User: The target is a putative Fis-like DNA-binding protein from Pseudomonadota.

Target sequence: MPDSDQEKNHYSLLRESASRSIERYFEDLDGQGAVDLYALVMAEVEPPMLLAVMKYNRQNQSKSAKMLGINRATLRKKLKFYNLI

Starting minibinder: SIEEELAELRARTMQRLAEMVKRALEEAGGKLSPEDLERLREQVRPETRKFVEELERILEEDAAQ

A model of the two together, with the target as the first chain:
Amino acid sequence: MPDSDQEKNHYSLLRESASRSIERYFEDLDGQGAVDLYALVMAEVEPPMLLAVMKYNRQNQSKSAKMLGINRATLRKKLKFYNLI
Amino acid sequence: SIEEELAELRARTMQRLAEMVKRALEEAGGKLSPEDLERLREQVRPETRKFVEELERILEEDAAQ
């Protein structure tokens, strides 16, 4: 890269490039913006919990949703989001 | 109730993980490099494992009832 890297690093990289790099890195985790580090935590906790509760209830979404304290539509949306159904 | 036990386990695990992420972000000066993220994943992994083990224990105890 030529000598303009210093100007890029000084302004554009701190703002645009860094934001886009982080965002792109995390898109594979949950399909949302990279700056949402709480979404990263959710992606670590929710999939194993959903899988275990669904397995326990023999894939019954209504029973699983009740056990998790959410409605069935919300559970179904989360299962699709994480590619678990 | 099993609903309360699962909610409590989830809340405690989420709180511990959130504190770990917050600390890592503070130590990195507000943004995490790819190396920082990999290190954070390694730190988070034992907590995720403990979470799954406790989750399975709660479900097994309920099934025995």
């Amino acid at each position: 890269m030529p000598d303009s890297d210093q100007e890029k690093n000084h302004y554009s990289l701190l703002r645009e490039s860094a934001s886009r790099s982080i965002e792109r890195y995390f898109e594979d985790l949950d399909g949302q913006g990279a700056v949402d580090l709480y979404a990263l935590v959710m992606a670590e906790v929710e999939p194993p919990m959903l899988l275990a509760v669904m397995k326990y209830n023999r894939q019954n979404q209504s029973k699983s949703a009740k056990m998790l304290g959410i409605n069935r539509a919300t559970l179904r949306k989360k299962l699709k989001f994480y590619n678990l159904i | 109730s099993i609903e309360e036990e699962l909610a409590e386990l989830r809340a405690r695990t989420m709180q511990r993980l959130a504190e770990m992420v917050k600390r890592a972000l503070e130590e990195a000066g507000g943004k995490l490099s790819p190396e920082d993220l990999e290190r954070l994943r390694e730190q988070v992994r034992p907590e995720t494992r403990k979470f799954v083990e406790e989750l399975e224990r709660i479900l097994e105890e309920d099934a025995a009832q």

Reply: All structures and binding effects here are computed predictions, not measurements.

User: What does I2L+A63R do to the binder?

Reply: Ile2 rests on target Met67, and Ala63 grazes target Tyr56. The modelled interaction gets much weaker, so the starting design remains the template. No reliable pose emerges to show why.

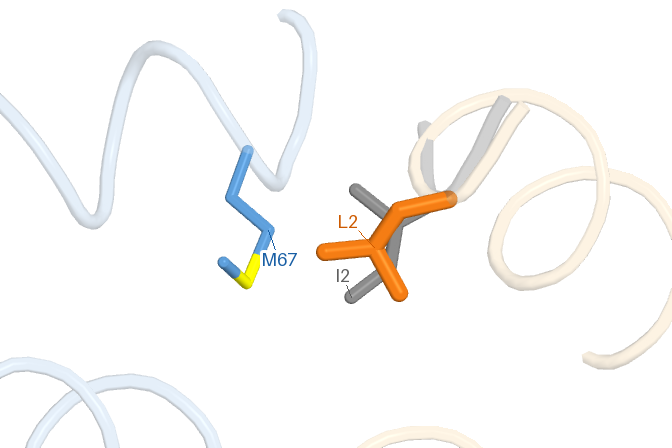
I2L overlaid on the earlier pose, with the old side chain gray, the new one orange and target Met67 blue. Dashes in these pictures mark polar contacts in a single prediction; the text counts only contacts that most of the models share.

User: And T48V+L55M?

Reply: Thr48 brushes target Glu44, while Leu55 lies against target Met49 and Ala52. The modelled interaction weakens sharply. The binder cannot be placed with confidence, and neither substitution can be singled out.

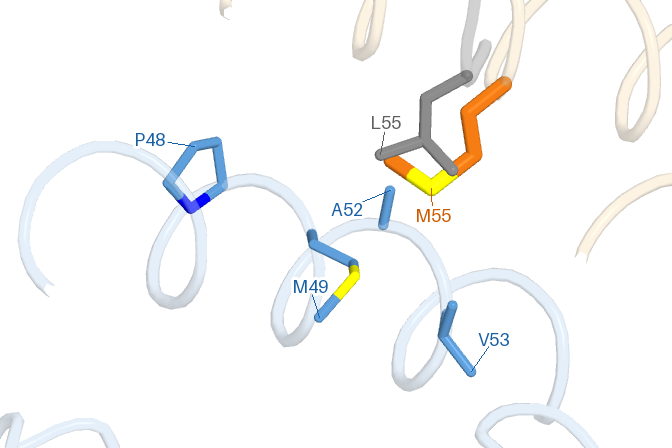
L55M beside target Met49 and Ala52.

User: What about I2L+R10Y?

Reply: Ile2 contacts target Met67; Arg10 forms a salt bridge with target Glu46 and leans on Met49. The modelled interaction gets stronger, making this variant the template. Tyr10 keeps the Met49 contact, Leu2 skims target Tyr56 and Met67, and binder Arg45 and Leu59 gain target Glu44 and Met67, respectively. An aromatic ring may suit the nonpolar surface around Met49 better than a charge.

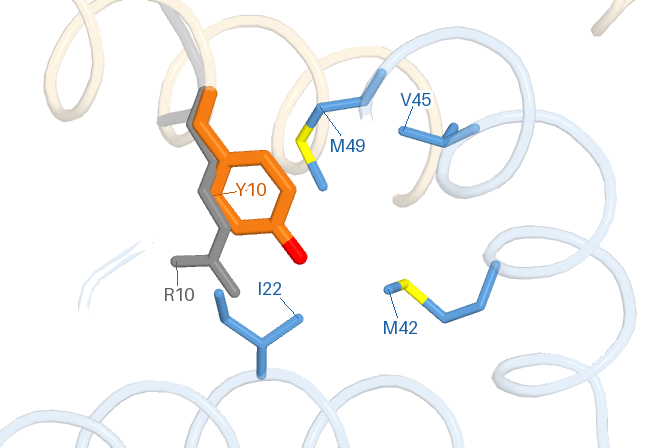
R10Y in the new pose, near target Met42, Val45 and Met49.

User: How does V21I+L59G fare?

Reply: Val21 sits on target Phe26 and Leu37, and Leu59 on target Ala52, Tyr56 and Met67. The result is a far weaker modelled interaction. The pose shifts, and although Ile21 adds target Tyr38 and Val41, Gly59 hardly reaches Tyr56. Glycine removes packing and tends to destabilize helices, which probably outweighs any gain.

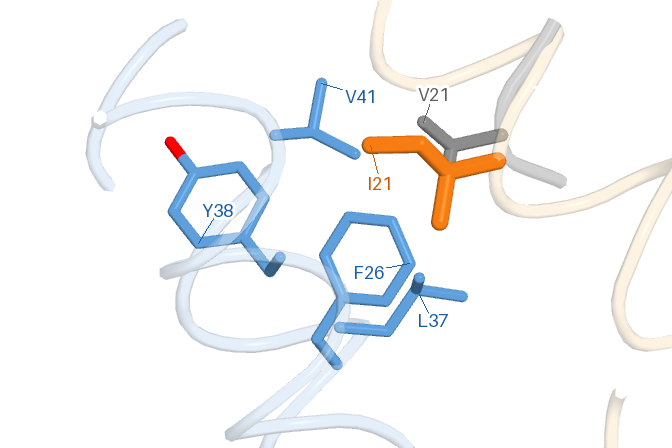
V21I in the new pose, among target Phe26, Leu37, Tyr38 and Val41.

User: What happens with M14D+E56Q?

Reply: Met14 packs against target Met42, and Glu56 just reaches target Ala52. The modelled interaction becomes much weaker. In a shifted pose, Asp14 meets target Leu14 and Ser17 and hydrogen-bonds to the Ala18 backbone, while Gln56 stays marginal. A charge likely replaces methionine's nonpolar packing poorly.

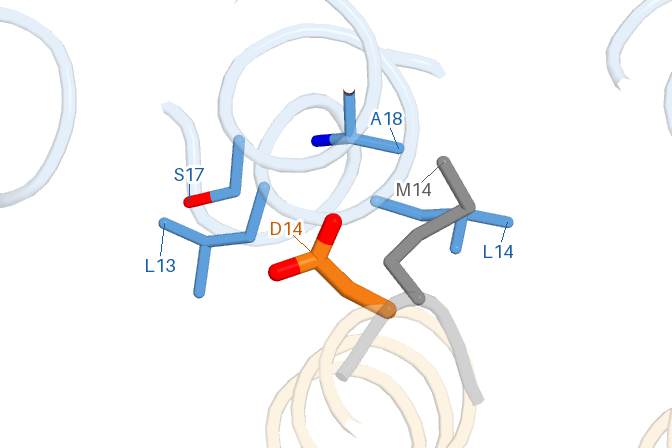
M14D in the new pose, beside target Leu14, Ser17 and Ala18.

User: And R45Y+F51I+L55W?

Reply: Arg45 pairs with target Glu44, Phe51 covers target Val45 and Met49, and Leu55 meets target Met49 and Ala52. This variant greatly weakens the modelled interaction and yields no dependable pose. Losing a salt bridge while reshaping the central packing may be too disruptive.

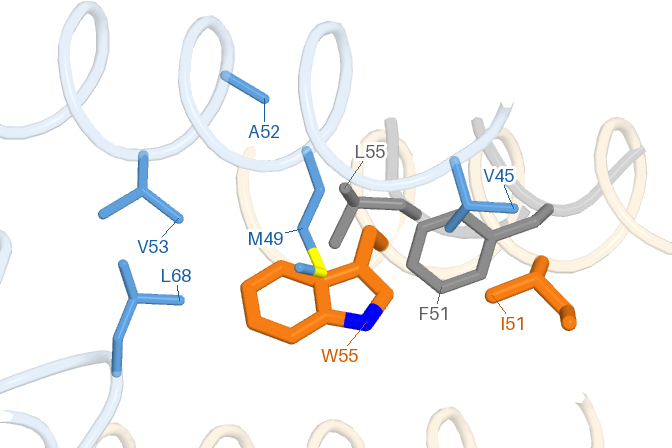
F51I+L55W near target Val45, Met49 and Ala52.

User: What does A11D+T48V do?

Reply: Ala11 has no steady partner, and Thr48 lies on target Glu44 and Val45. The modelled interaction strengthens, and both substitutions join the template. Val48 keeps the same neighbours, and Asp11 grazes target Ala18. Swapping a hydroxyl for a methyl may improve packing on Val45, though the contacts change too little to say.

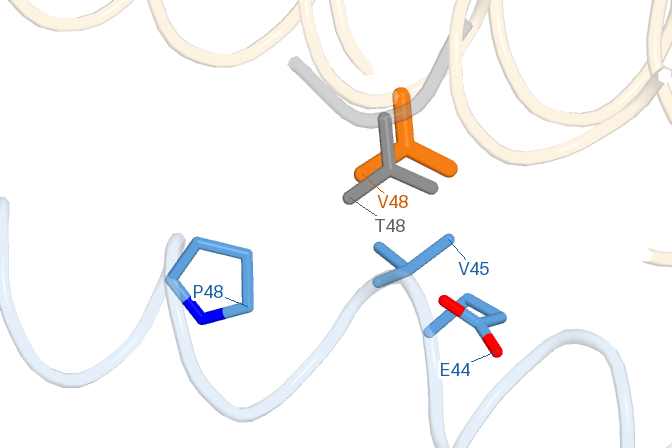
T48V beside target Glu44, Val45 and Pro48.

User: How about E4I+R41W+R45E?

Reply: Glu4 touches target Tyr11, Arg41 touches target Leu40, and Arg45 pairs with target Glu44. Here the modelled interaction gets weaker. Trp41 adds target Val41, but Ile4 and Glu45 have no steady contacts. Repulsion between Glu45 and target Glu44 plausibly contributes.

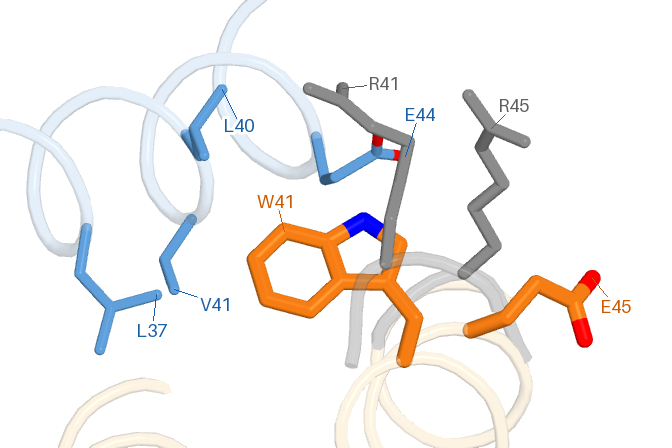
R41W+R45E near target Leu40, Val41 and Glu44.

User: And L32Q+L55R?

Reply: Leu32, in the binder's loop, contacts target Leu37; Leu55 contacts target Met49 and Ala52. The modelled interaction is far weaker, with no trustworthy pose. Both substitutions put polar groups where leucines meet nonpolar surface, a likely cost.

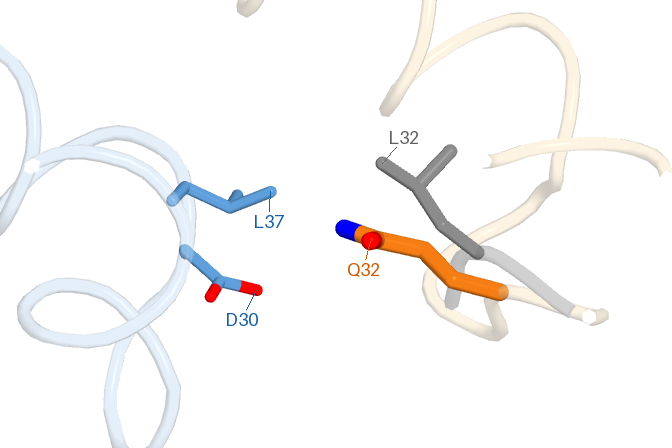
L32Q overlaid on the earlier pose, near target Asp30 and Leu37.

User: What comes of V44Y+R45Y?

Reply: Binder Val44 and Arg45 both lean on target Glu44, the arginine also forming a salt bridge. The modelled interaction weakens greatly. Tyr44 still meets Glu44, but Tyr45 finds no steady partner, and contacts with target Leu40, Val45 and Met67 drop away elsewhere. The lost charge pair and added bulk may unseat the second helix.

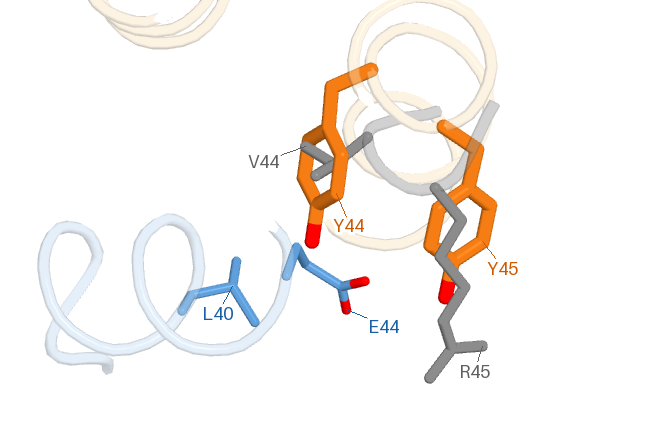
V44Y+R45Y beside target Leu40 and Glu44.

User: What about E3M+Y10W+L37V?

Reply: Glu3 touches target Tyr11, Tyr10 sits on target Leu13, Leu14 and Met49, and binder Leu37 skims target Leu37 and Leu40. The modelled interaction stays about the same, so the template stands. Trp10 adds target Met42 and Val45, plus hydrogen bonds to Ser19 and the Leu13 backbone. Met3 adds target Met67, and Val37 remains peripheral. The extra contacts bring no evident predicted gain.

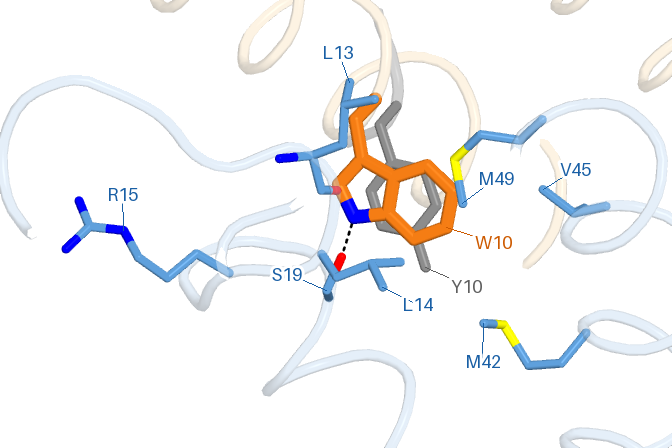
Y10W among target Leu13, Ser19, Met42, Val45 and Met49.

User: And L25N+D62V?

Reply: Leu25 rests on target Leu29, and Asp62 hydrogen-bonds to target Tyr56. Little changes in the modelled interaction, and the template is kept. Asn25 and Val62 only brush those partners, suggesting these edge contacts are dispensable.

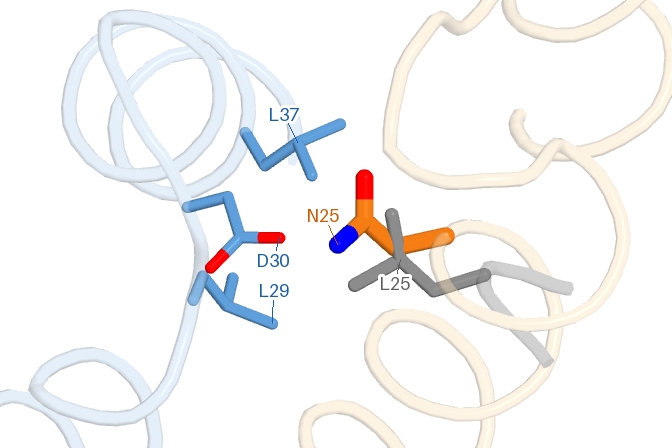
L25N near target Leu29, Asp30 and Leu37.

User: How does Y10M+A18V fare?

Reply: Tyr10 contacts target Leu13, Leu14 and Met49; binder Ala18 nestles against target Tyr25 and Phe26. A weaker modelled interaction results. Met10 merely grazes Met49, and Val18 grazes target Ile22. Methionine may fill the ring's space poorly, or valine may crowd a snug spot.

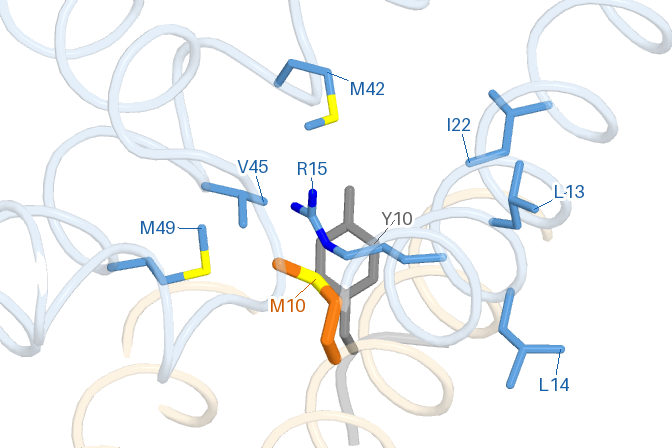
Y10M near target Leu13, Leu14 and Met49.

User: What does V52I+L55M do?

Reply: Val52 lies on target Pro48, and Leu55 on target Met49 and Ala52. The modelled interaction holds roughly level, and neither substitution is kept. Those contacts persist, with Ile52 adding Met49, so similar nonpolar side chains seem tolerated on this template.

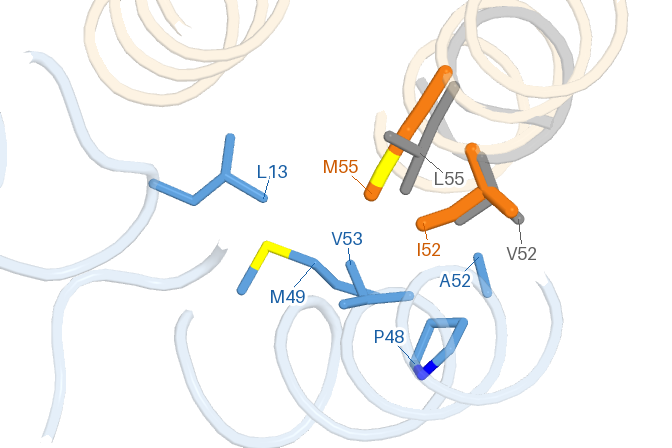
V52I+L55M beside target Pro48, Met49 and Ala52.

User: And K22Y+L55I?

Reply: Lys22 just reaches target Tyr25, while Leu55 covers target Met49 and Ala52. The modelled interaction is essentially unchanged, and the template stays. Tyr22 gains target Leu29, and Ile55 keeps Met49 but loses Ala52; small effects may cancel.

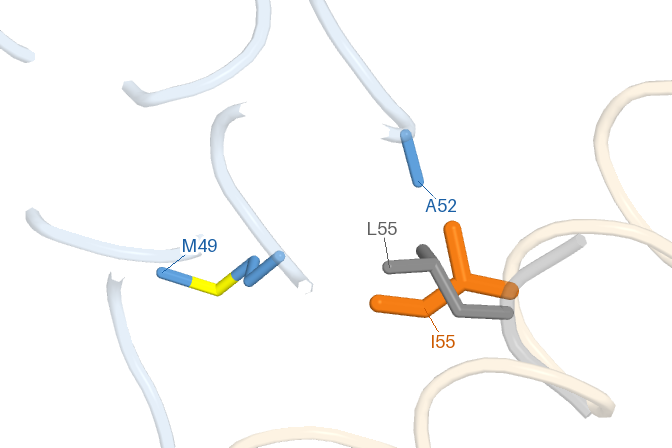
L55I beside target Met49 and Ala52.

User: What happens with Y10A+L25K?

Reply: Tyr10 packs against target Leu13, Leu14 and Met49, and Leu25 against target Leu29. The modelled interaction gets much weaker. Ala10 contacts only target Ala18, Lys25 skims target Leu29 and Asp30, and the first helix loses contacts with target Tyr11 and Leu13. Since position 25 tolerates asparagine, the missing ring is the likelier cause, though it is not isolated.

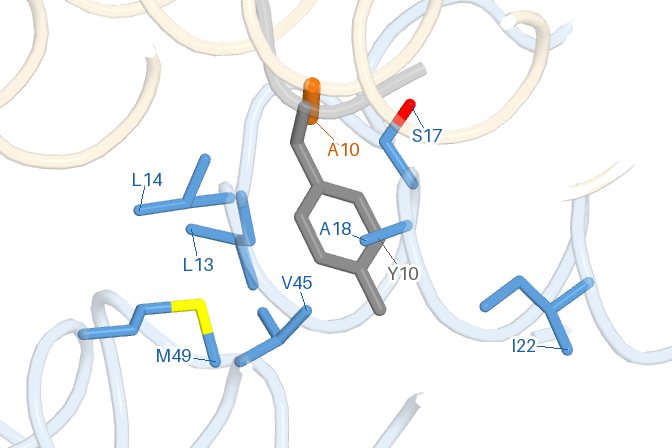
Y10A near target Leu13, Ala18 and Met49.

User: How about R45E+L55K?

Reply: Arg45 forms its salt bridge with target Glu44, and Leu55 sits on target Met49 and Ala52. The modelled interaction weakens drastically, leaving no credible pose. An acid facing an acid and a charge on nonpolar surface could both contribute.

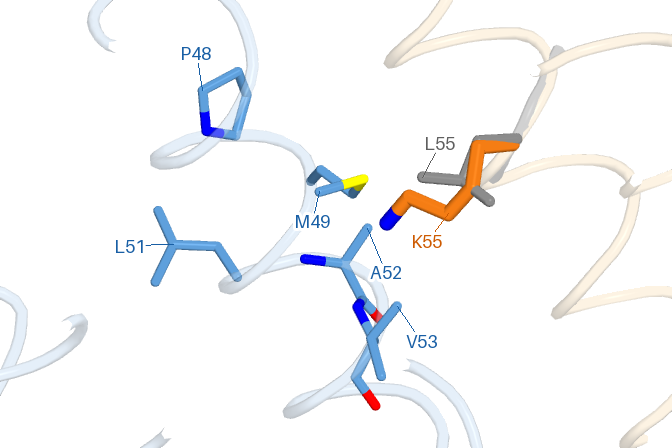
L55K overlaid on the earlier pose, near target Met49 and Ala52.

User: And L6Y+L37I+A63Q?

Reply: Leu6 contacts target Leu13 and Met67, binder Leu37 brushes target Leu37 and Leu40, and Ala63 touches target Tyr56. The modelled interaction grows stronger, and this variant becomes the template. Tyr6 settles on target Met49 and Leu68, Ile37 on target Val35, and Gln63 keeps Tyr56. The new packing may outweigh contacts lost at target Tyr11 and Leu13, but no single substitution can be credited.

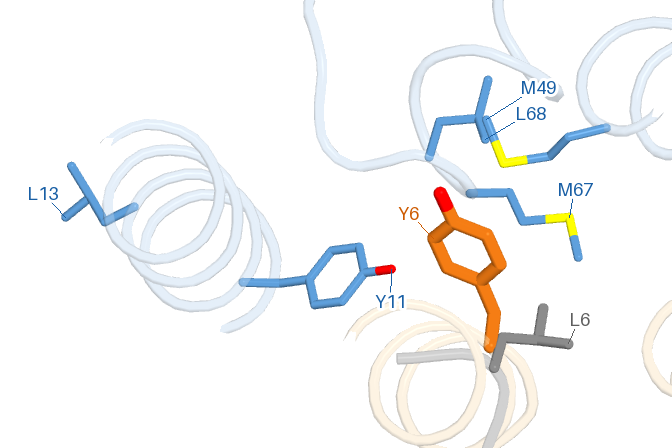
L6Y among target Leu13, Met49, Met67 and Leu68.

User: What does Y6L+Y10W do?

Reply: Both tyrosines lie on target Met49, and Tyr6 also on target Leu68. The modelled interaction gets weaker. Leu6 returns to target Leu13 and Met67, while Trp10 spreads over target Leu13, Leu14, Met42, Val45 and Met49. Binder Leu2 and Asp62 lose packing on target Tyr56. As the earlier Trp10 variant is neutral, losing Tyr6 is the more plausible cause.

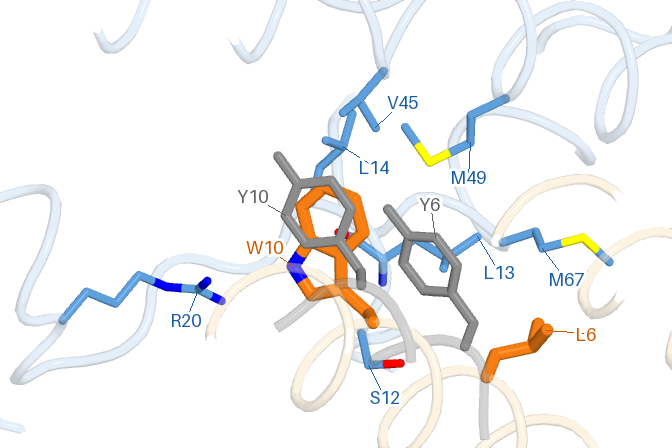
Y6L+Y10W near target Leu13, Met49 and Met67.

User: Which design is best overall?

Reply: The template carrying I2L+L6Y+R10Y+A11D+L37I+T48V+A63Q, whose modelled interaction is far stronger than the starting design's, with a confidently predicted interface.

Final sequence: SLEEEYAELYDRTMQRLAEMVKRALEEAGGKLSPEDIERLREQVRPEVRKFVEELERILEEDQAQ

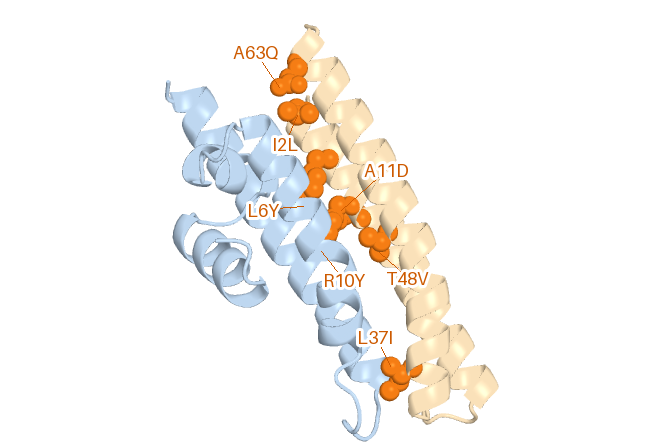
The final complex, with the target pale blue, the binder pale orange and substituted side chains as orange spheres.

User: What does this target want from a binder?

Reply: The predictions favor two helices presenting a broad nonpolar face around target Val45 and Met49. On the binder's first helix, they favor aromatic rings at positions 6 and 10 against Met49, and methionine at 14 against target Met42. On the second, they favor Val48 and Phe51 over target Val45, a medium nonpolar side chain at 55, and Leu59 against target Ala52, Tyr56 and Met67.

Complementary charges flank this face: binder Arg45 pairs with target Glu44, as does Arg41 in the final model, where binder Asp11 also pairs with target Arg15. Binder positions 25 and 62 appear more forgiving.

The predictions disfavor variants that put a charge at 14 or 55, glycine at 59, or alanine or methionine at 10, and those that replace Arg45. These preferences are inferred from combined substitutions, and extra contacts alone do not ensure a stronger modelled interaction.